A nanobody against a phage hydrolase, mutation by mutation

The surface this nanobody covers is a patch of beta strands bearing aliphatic and aromatic side chains, bordered by loops, a helix and a stretch of the C-terminal tail. It belongs to a hydrolase from Caudoviricetes, the tailed phages, and the sequence may be just one domain of that protein. All structures and binding effects here are model predictions, so experiments could tell a different story.

Target: MPPSKKKQKLESDFKSDTLQEIRDRLPGCEILHNDANYIQGIPDTLVVYGPNYGFLEFKRATGAAKQANQEWYIDKFNKMSYASFIQPENKEAVLNELQSALSHPRDTCAPKR

Starting nanobody: QVQLVESGGGLVQAGGSLRLSCTASGRTFIIVFVAWFRQAPGKEREFLATVFAFFDVTYYMDSVKGRFTISRDKGKNTVYLQMDSLKPEDTAVYYCTADLFGEGASRYWGQGTQVTVSS

Predicted structure:
Amino acid sequence: MPPSKKKQKLESDFKSDTLQEIRDRLPGCEILHNDANYIQGIPDTLVVYGPNYGFLEFKRATGAAKQANQEWYIDKFNKMSYASFIQPENKEAVLNELQSALSHPRDTCAPKR
Amino acid sequence: QVQLVESGGGLVQAGGSLRLSCTASGRTFIIVFVAWFRQAPGKEREFLATVFAFFDVTYYMDSVKGRFTISRDKGKNTVYLQMDSLKPEDTAVYYCTADLFGEGASRYWGQGTQVTVSS
């Protein structure tokens, strides 16, 4: 690969490839982008699969800046379902976790009251 | 604190319609996710449909798609399940569940409402 092509892969290319892999792993899922008129810091991508959901916040690479409110929302959503930052360095692990979380009826059982 | 209350169940003739309501009451919070389930006698609980409040996005199982419509009232912490073209096999106890964003994120369930569809 020429030296001028060693620059980090653009976030849009990484995101597009990752979204396609999510569709392949969770056939029939709905994927939505959170890009306007919502609470600041909510992760930018929502994946819905049956009774489950997951949020992803795409980052260009490990070490890309994370805003404090993004980390707070990721932590909050992980208490109810799945949420994570995703970048090229953790892609496989995150997609495995997302697929596992959304493929099971976890948290769909009624609590006793 | 927080309670989910289903209402609108009852007896209806086959081919008829019914609208269920799920209302969250209690302290101020943000509804993130609401889903409807049902359970017929002797059967396992079945997922039907969901809506996300942030995106107004819905998802339906094939068994109810085109007959059932989930919607919400933005201002009143209420989610509806409109059930059209009802069949005797839709007879069940219907439950709503909600994920609420506030102090301590939690999933809550209603106590259920009976729907009976007569032939």

Numbering runs sequentially along each chain, with no antibody scheme, and mutations are always in the binder. At the start, the binder's CDR2 lies across the target's strands and neighboring loops, while CDR3 meets the helix around target M80. Each mutant is built on the working design, the best so far, and compared with it.

With F55L, in CDR2, predicted association is on par with the starting design, which stays in place. The phenylalanine rests against target N34, Y38, L46 and F55, whereas the smaller leucine only grazes that area. The ring seems dispensable, perhaps because binder F52 picks up the contact with target F55.

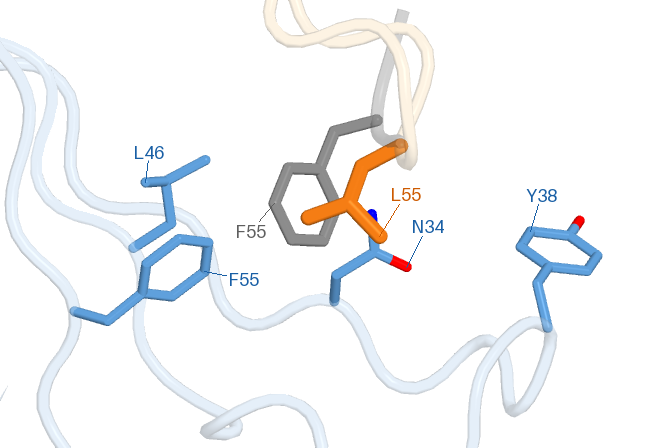
F55L near target N34, Y38, L46 and F55, with the old side chain gray, the new one orange and target residues blue. The close-ups each come from a single predicted structure, whose polar contacts are dashed; the text follows the consensus of the predictions, so the two can differ.

The calculations indicate that F54Y/L100V favors complex formation, and it becomes the working design. In CDR2, F54 touches target I39, I42 and F77, and the tyrosine keeps only I39. CDR3 position 100 brushes target M80 both before and after. These contacts don't explain the gain, and neither mutation can be credited alone.

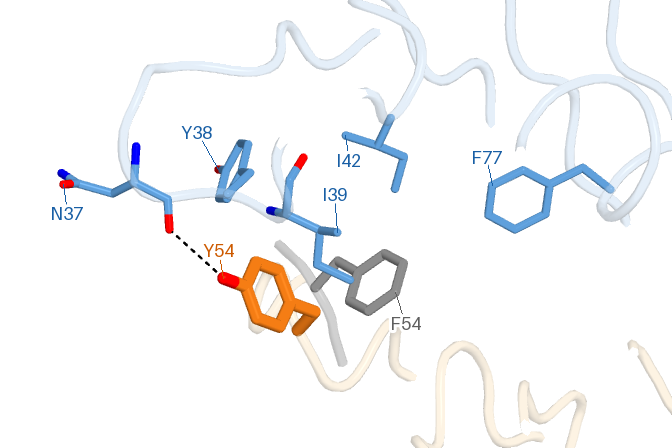
F54Y with target N37, Y38, I39, I42 and F77.

For A105S/S106P, in CDR3, predicted affinity is about flat, and the pair is not kept. A105 lies against target K76 and M80, but the serine finds no lasting partner. Position 106 goes from skimming M80 to pressing on target C109, and binder R107 gains a hydrogen bond to the backbone of target P51. Gains and losses may simply cancel.

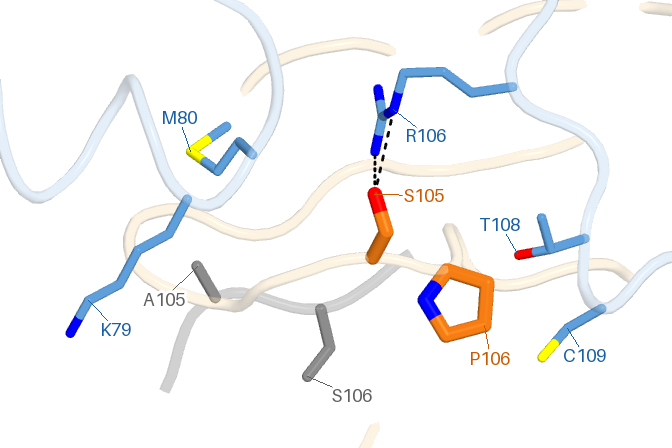
A105S/S106P by target K79, M80, R106, T108 and C109, with the old binder laid onto the new pose.

The predicted affinity of F101I/A105S comes out ahead, and both CDR3 mutations carry forward. F101 meets target Y73, K76, F77 and M80; in a shifted pose, the isoleucine meets W72, Y73 and F77. S105 now hydrogen bonds to target K76, which alanine's methyl group cannot do. Either that bond or the fit of a smaller hydrophobe against the helix could be helping.

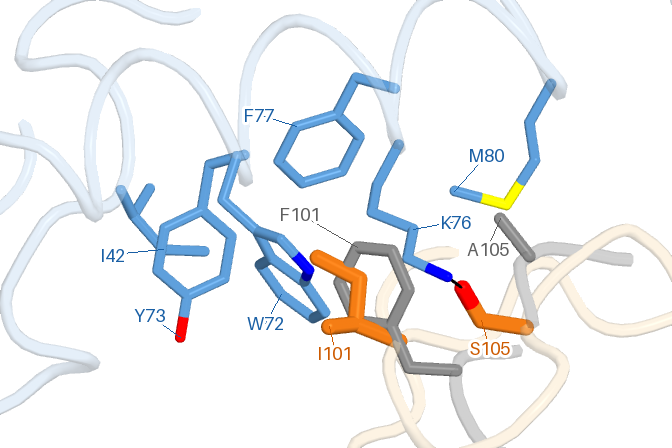
F101I/A105S among target I42, W72, Y73, K76, F77 and M80.

The I30V/F55Y/Y59K mutant is predicted to bind less tightly than the working design and is set aside. In CDR1, V30 keeps the isoleucine's contact with target I39, and in CDR2, Y55 adds target N34 to L32 and L46. K59 trades the tyrosine's hold on target G50 and P51 for V48 and a salt bridge with E30. That trade may be a poor one, though any of the mutations could be responsible.

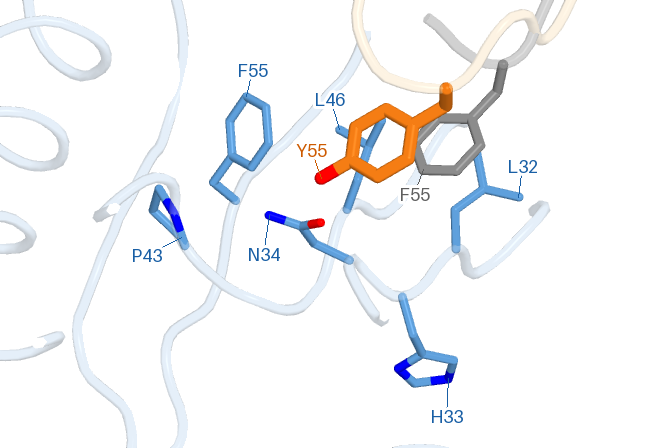
F55Y with target L32, H33, N34, P43, L46 and F55.

Under I31L/T50I/Y59F, predicted affinity goes down, so the working design stands. CDR1 position 31 has no stable target contact in either form. In CDR2, I50 sits more firmly on target P51 than the threonine does, and F59 keeps G50 and P51 without the hydroxyl. The packing looks at least as good, which leaves the drop unexplained.

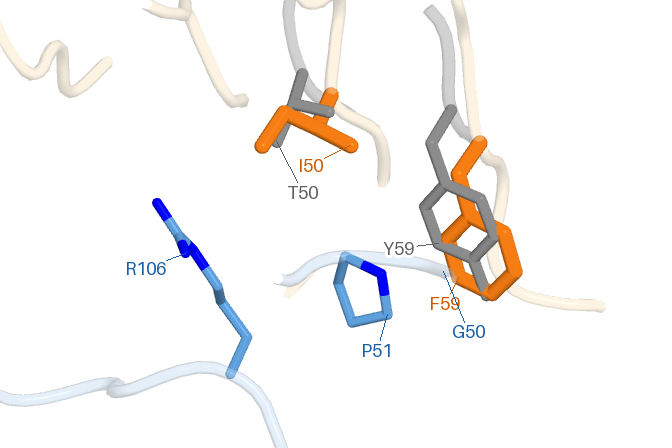
Y59F and T50I beside target G50, P51 and R106.

For the binder carrying S106P alone, predicted association is strongly disfavored, and the mutation is dropped. The serine only brushes target M80, and the proline has no consistent contact. Proline restricts the backbone and removes an amide hydrogen, so it may distort CDR3. Any such cost depends on context, since it was tolerated alongside A105S when position 101 was still phenylalanine.

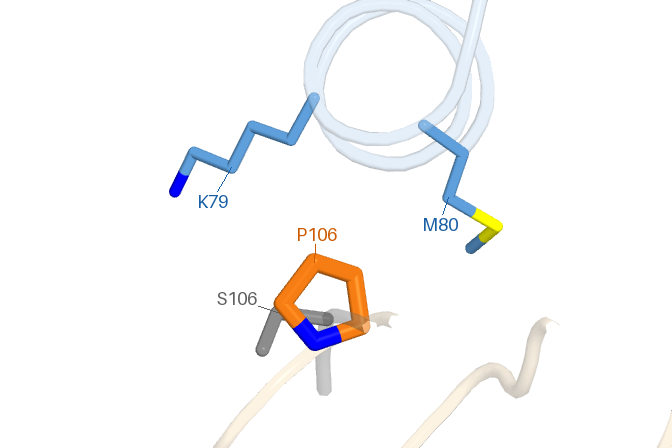
S106P near target K79 and M80.

By the calculations, F52I favors complex formation, and it joins the working design. This CDR2 residue faces the target's strands, where phenylalanine touches L46, Y53 and F55 and isoleucine touches V48 and Y53. As a lone mutation it earns the credit: a compact, branched hydrophobe probably fits this patch better than a ring.

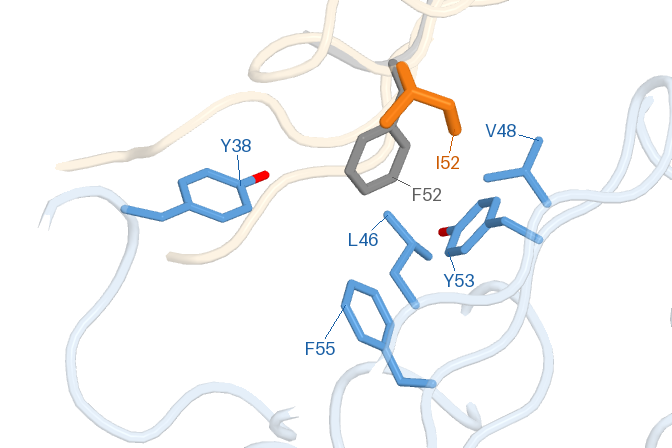
F52I over target Y38, L46, V48, Y53 and F55.

For I30E/R107H, predicted affinity is sharply down, and neither mutation is adopted. The glutamate loses I30's contact with target I39. In CDR3, H107 keeps the arginine's packing and backbone hydrogen bond at target M80 and adds a bond to target R106. Binder Y54, meanwhile, loses a hydrogen bond it has been making to target D35. The visible damage is thus away from the histidine, though that doesn't clear it.

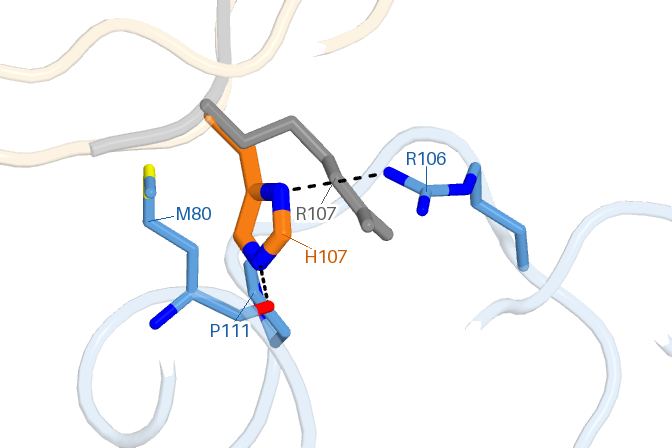
R107H by target M80, R106 and P111, with the old binder laid onto the new pose.

On its own, I30E comes out behind in predicted affinity and is discarded. The glutamate only glances off target I39, and binder Y54 again loses target D35, along with Y38. A carboxylate is likely a poor partner for a hydrocarbon side chain. The drop is smaller than with the pair, suggesting that R107H adds a cost in that setting.

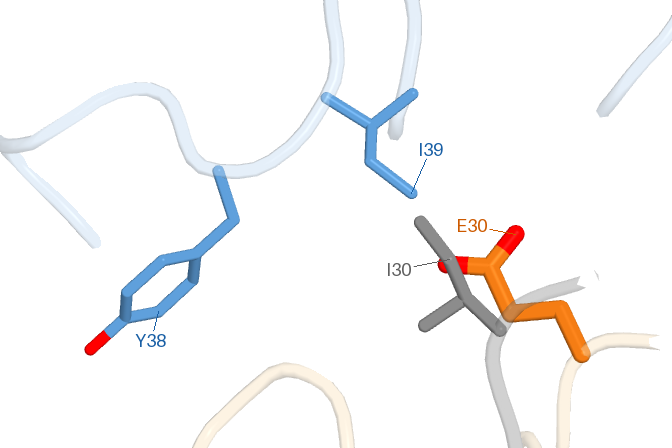
I30E next to target Y38 and I39.

The I30E/V57D mutant is predicted to bind far less tightly and is also set aside. E30 again fails to hold target I39. In CDR2, V57 rests against the target's own E30, while the aspartate ends up on target L32. The pose shifts, and binder V32 loses target F55 and F77. Repulsion between the new aspartate and the target's glutamate could explain why this is worse than I30E alone.

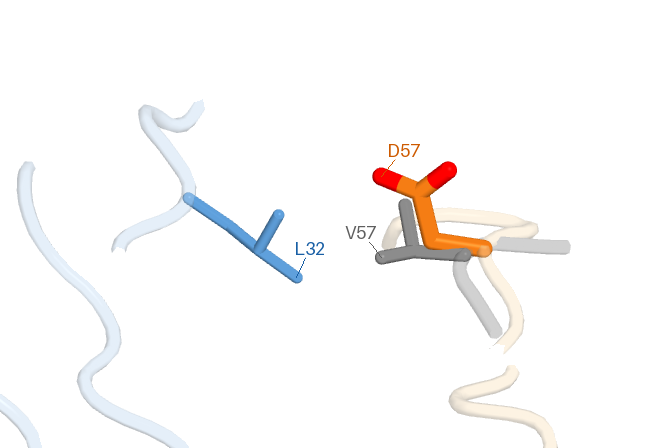
V57D near target L32, with the old binder laid onto the new pose.

Under I30Y/F33L/Y54V, predicted affinity falls steeply, leaving the working design unchanged. In CDR1, Y30 still reaches target I39 and L33 still reaches target Y53. Valine at 54, however, gives up the tyrosine's bond to target D35 and its packing on Y38, and merely skims target F55 as the pose shifts. Shortening this side chain is the likeliest cause, but it is not tested separately.

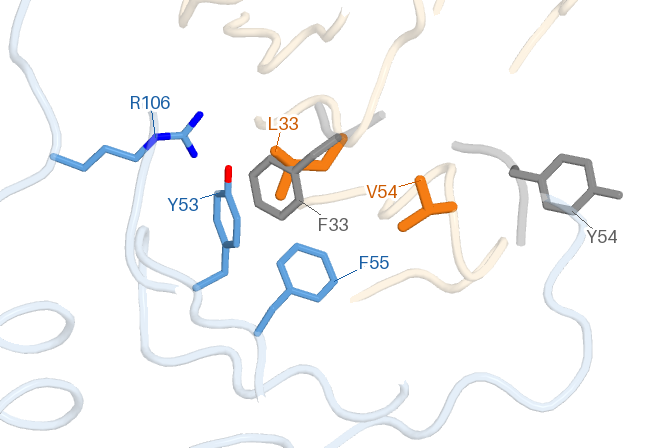
Y54V and F33L with target Y53, F55 and R106, the old binder laid onto the new pose.

With I101T, predicted association is heavily disfavored, and the isoleucine stays. I101 nestles against target W72, Y73, K76 and F77. Threonine makes no stable contact, and the nanobody takes up a different pose. Both residues are beta-branched, so the smaller size and polar hydroxyl probably cost the binder a hydrophobic anchor.

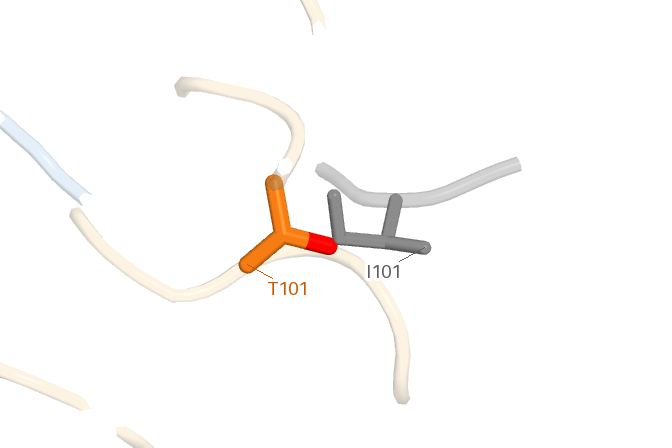
I101T with the old binder laid onto the new pose and no target residue close enough to draw.

The calculations indicate that F55K/I101L/R107H favors complex formation, and all three carry forward. K55 keeps target L32, gives up L46 and hydrogen bonds to the backbone of H33. L101 stays on target K76 and F77, exchanging W72 and Y73 for M80. At position 107, the backbone hydrogen bond moves from target M80 to K79. The pose shifts, and binder Y54 now bonds to target N34 instead of D35. Hydrophobic packing with added polar contacts is a plausible recipe, but the gain belongs to the set, especially given R107H's earlier showing.

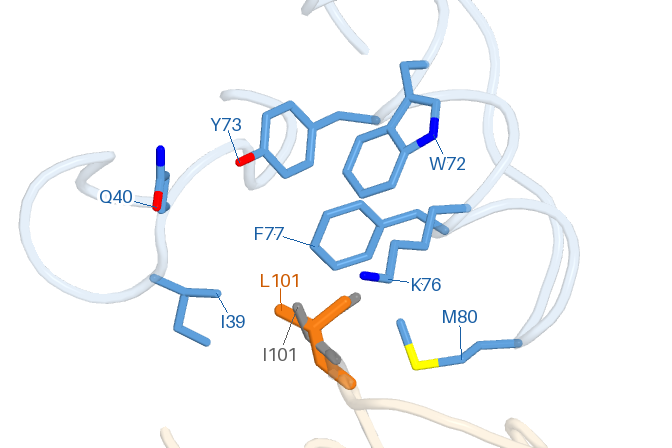
I101L among target I39, Q40, W72, Y73, K76, F77 and M80.

For Y59R, predicted affinity is down, so the tyrosine remains. Arginine leaves target G50 and P51 for V48, a salt bridge with E30 and a hydrogen bond to the backbone of G28. Binder T50 also loses target P51, and binder I52 loses target Y53. As with lysine earlier, an exposed charge pair seems not to repay the lost packing.

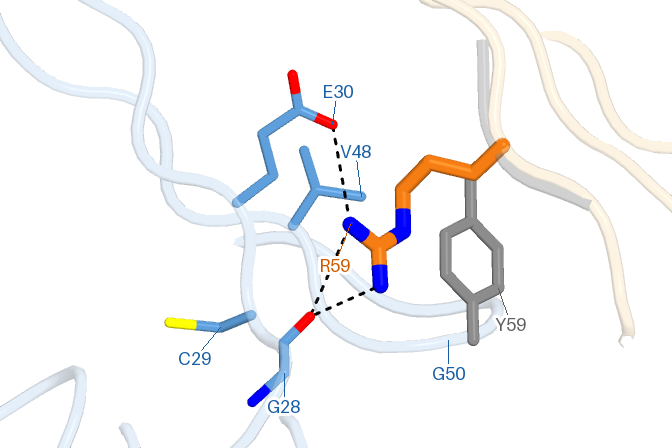
Y59R by target G28, C29, E30, V48 and G50, with the old binder laid onto the new pose.

The predicted affinity of F33V/L101N comes out far behind, and it is not kept. In the working design, F33 lies on target Y53 and R106, and L101 on K76, F77 and M80. The mutant has no reliable pose, so its contacts can't be read. A polar residue at 101 echoes I101T, though losing the ring at 33 may matter too.

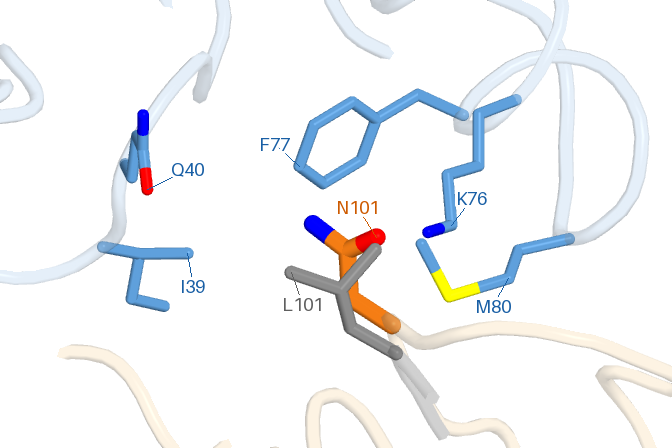
L101N near target I39, Q40, K76, F77 and M80, with the mutant laid onto the earlier design's pose.

The best design overall therefore carries F52I/F54Y/F55K/L100V/F101L/A105S/R107H. It is predicted to bind far better than the start, with a confidently modelled interface.

Final nanobody: QVQLVESGGGLVQAGGSLRLSCTASGRTFIIVFVAWFRQAPGKEREFLATVIAYKDVTYYMDSVKGRFTISRDKGKNTVYLQMDSLKPEDTAVYYCTADVLGEGSSHYWGQGTQVTVSS

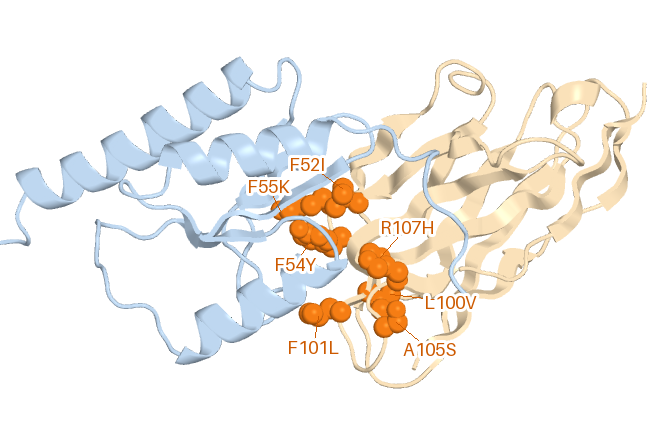
The final complex, with the target pale blue, the binder pale orange and side chains that differ from the start as orange spheres.

For this target, the predictions favor hydrophobic side chains in a few key places: leucine or isoleucine at binder 101 against the helix around target K76 and F77, isoleucine at 52 on target V48 and Y53, and isoleucine at 30 on target I39. Binder F33 and D99 also hold target Y53, by packing and a hydrogen bond respectively, though neither is tested alone.

Around that core, the best design has tyrosine at 54 against the target's N34 to I42 loop and tyrosine at 59 over target G50 and P51. Its K55 and H107 reach the target's backbone, with support only as part of a combination. Framework R45, F47 and W109 cover the target's tail.

The predictions argue against small polar residues at binder 101, acidic ones at 30 and probably 57, proline at 106 in the later CDR3 loop, and giving up Y59 for a salt bridge.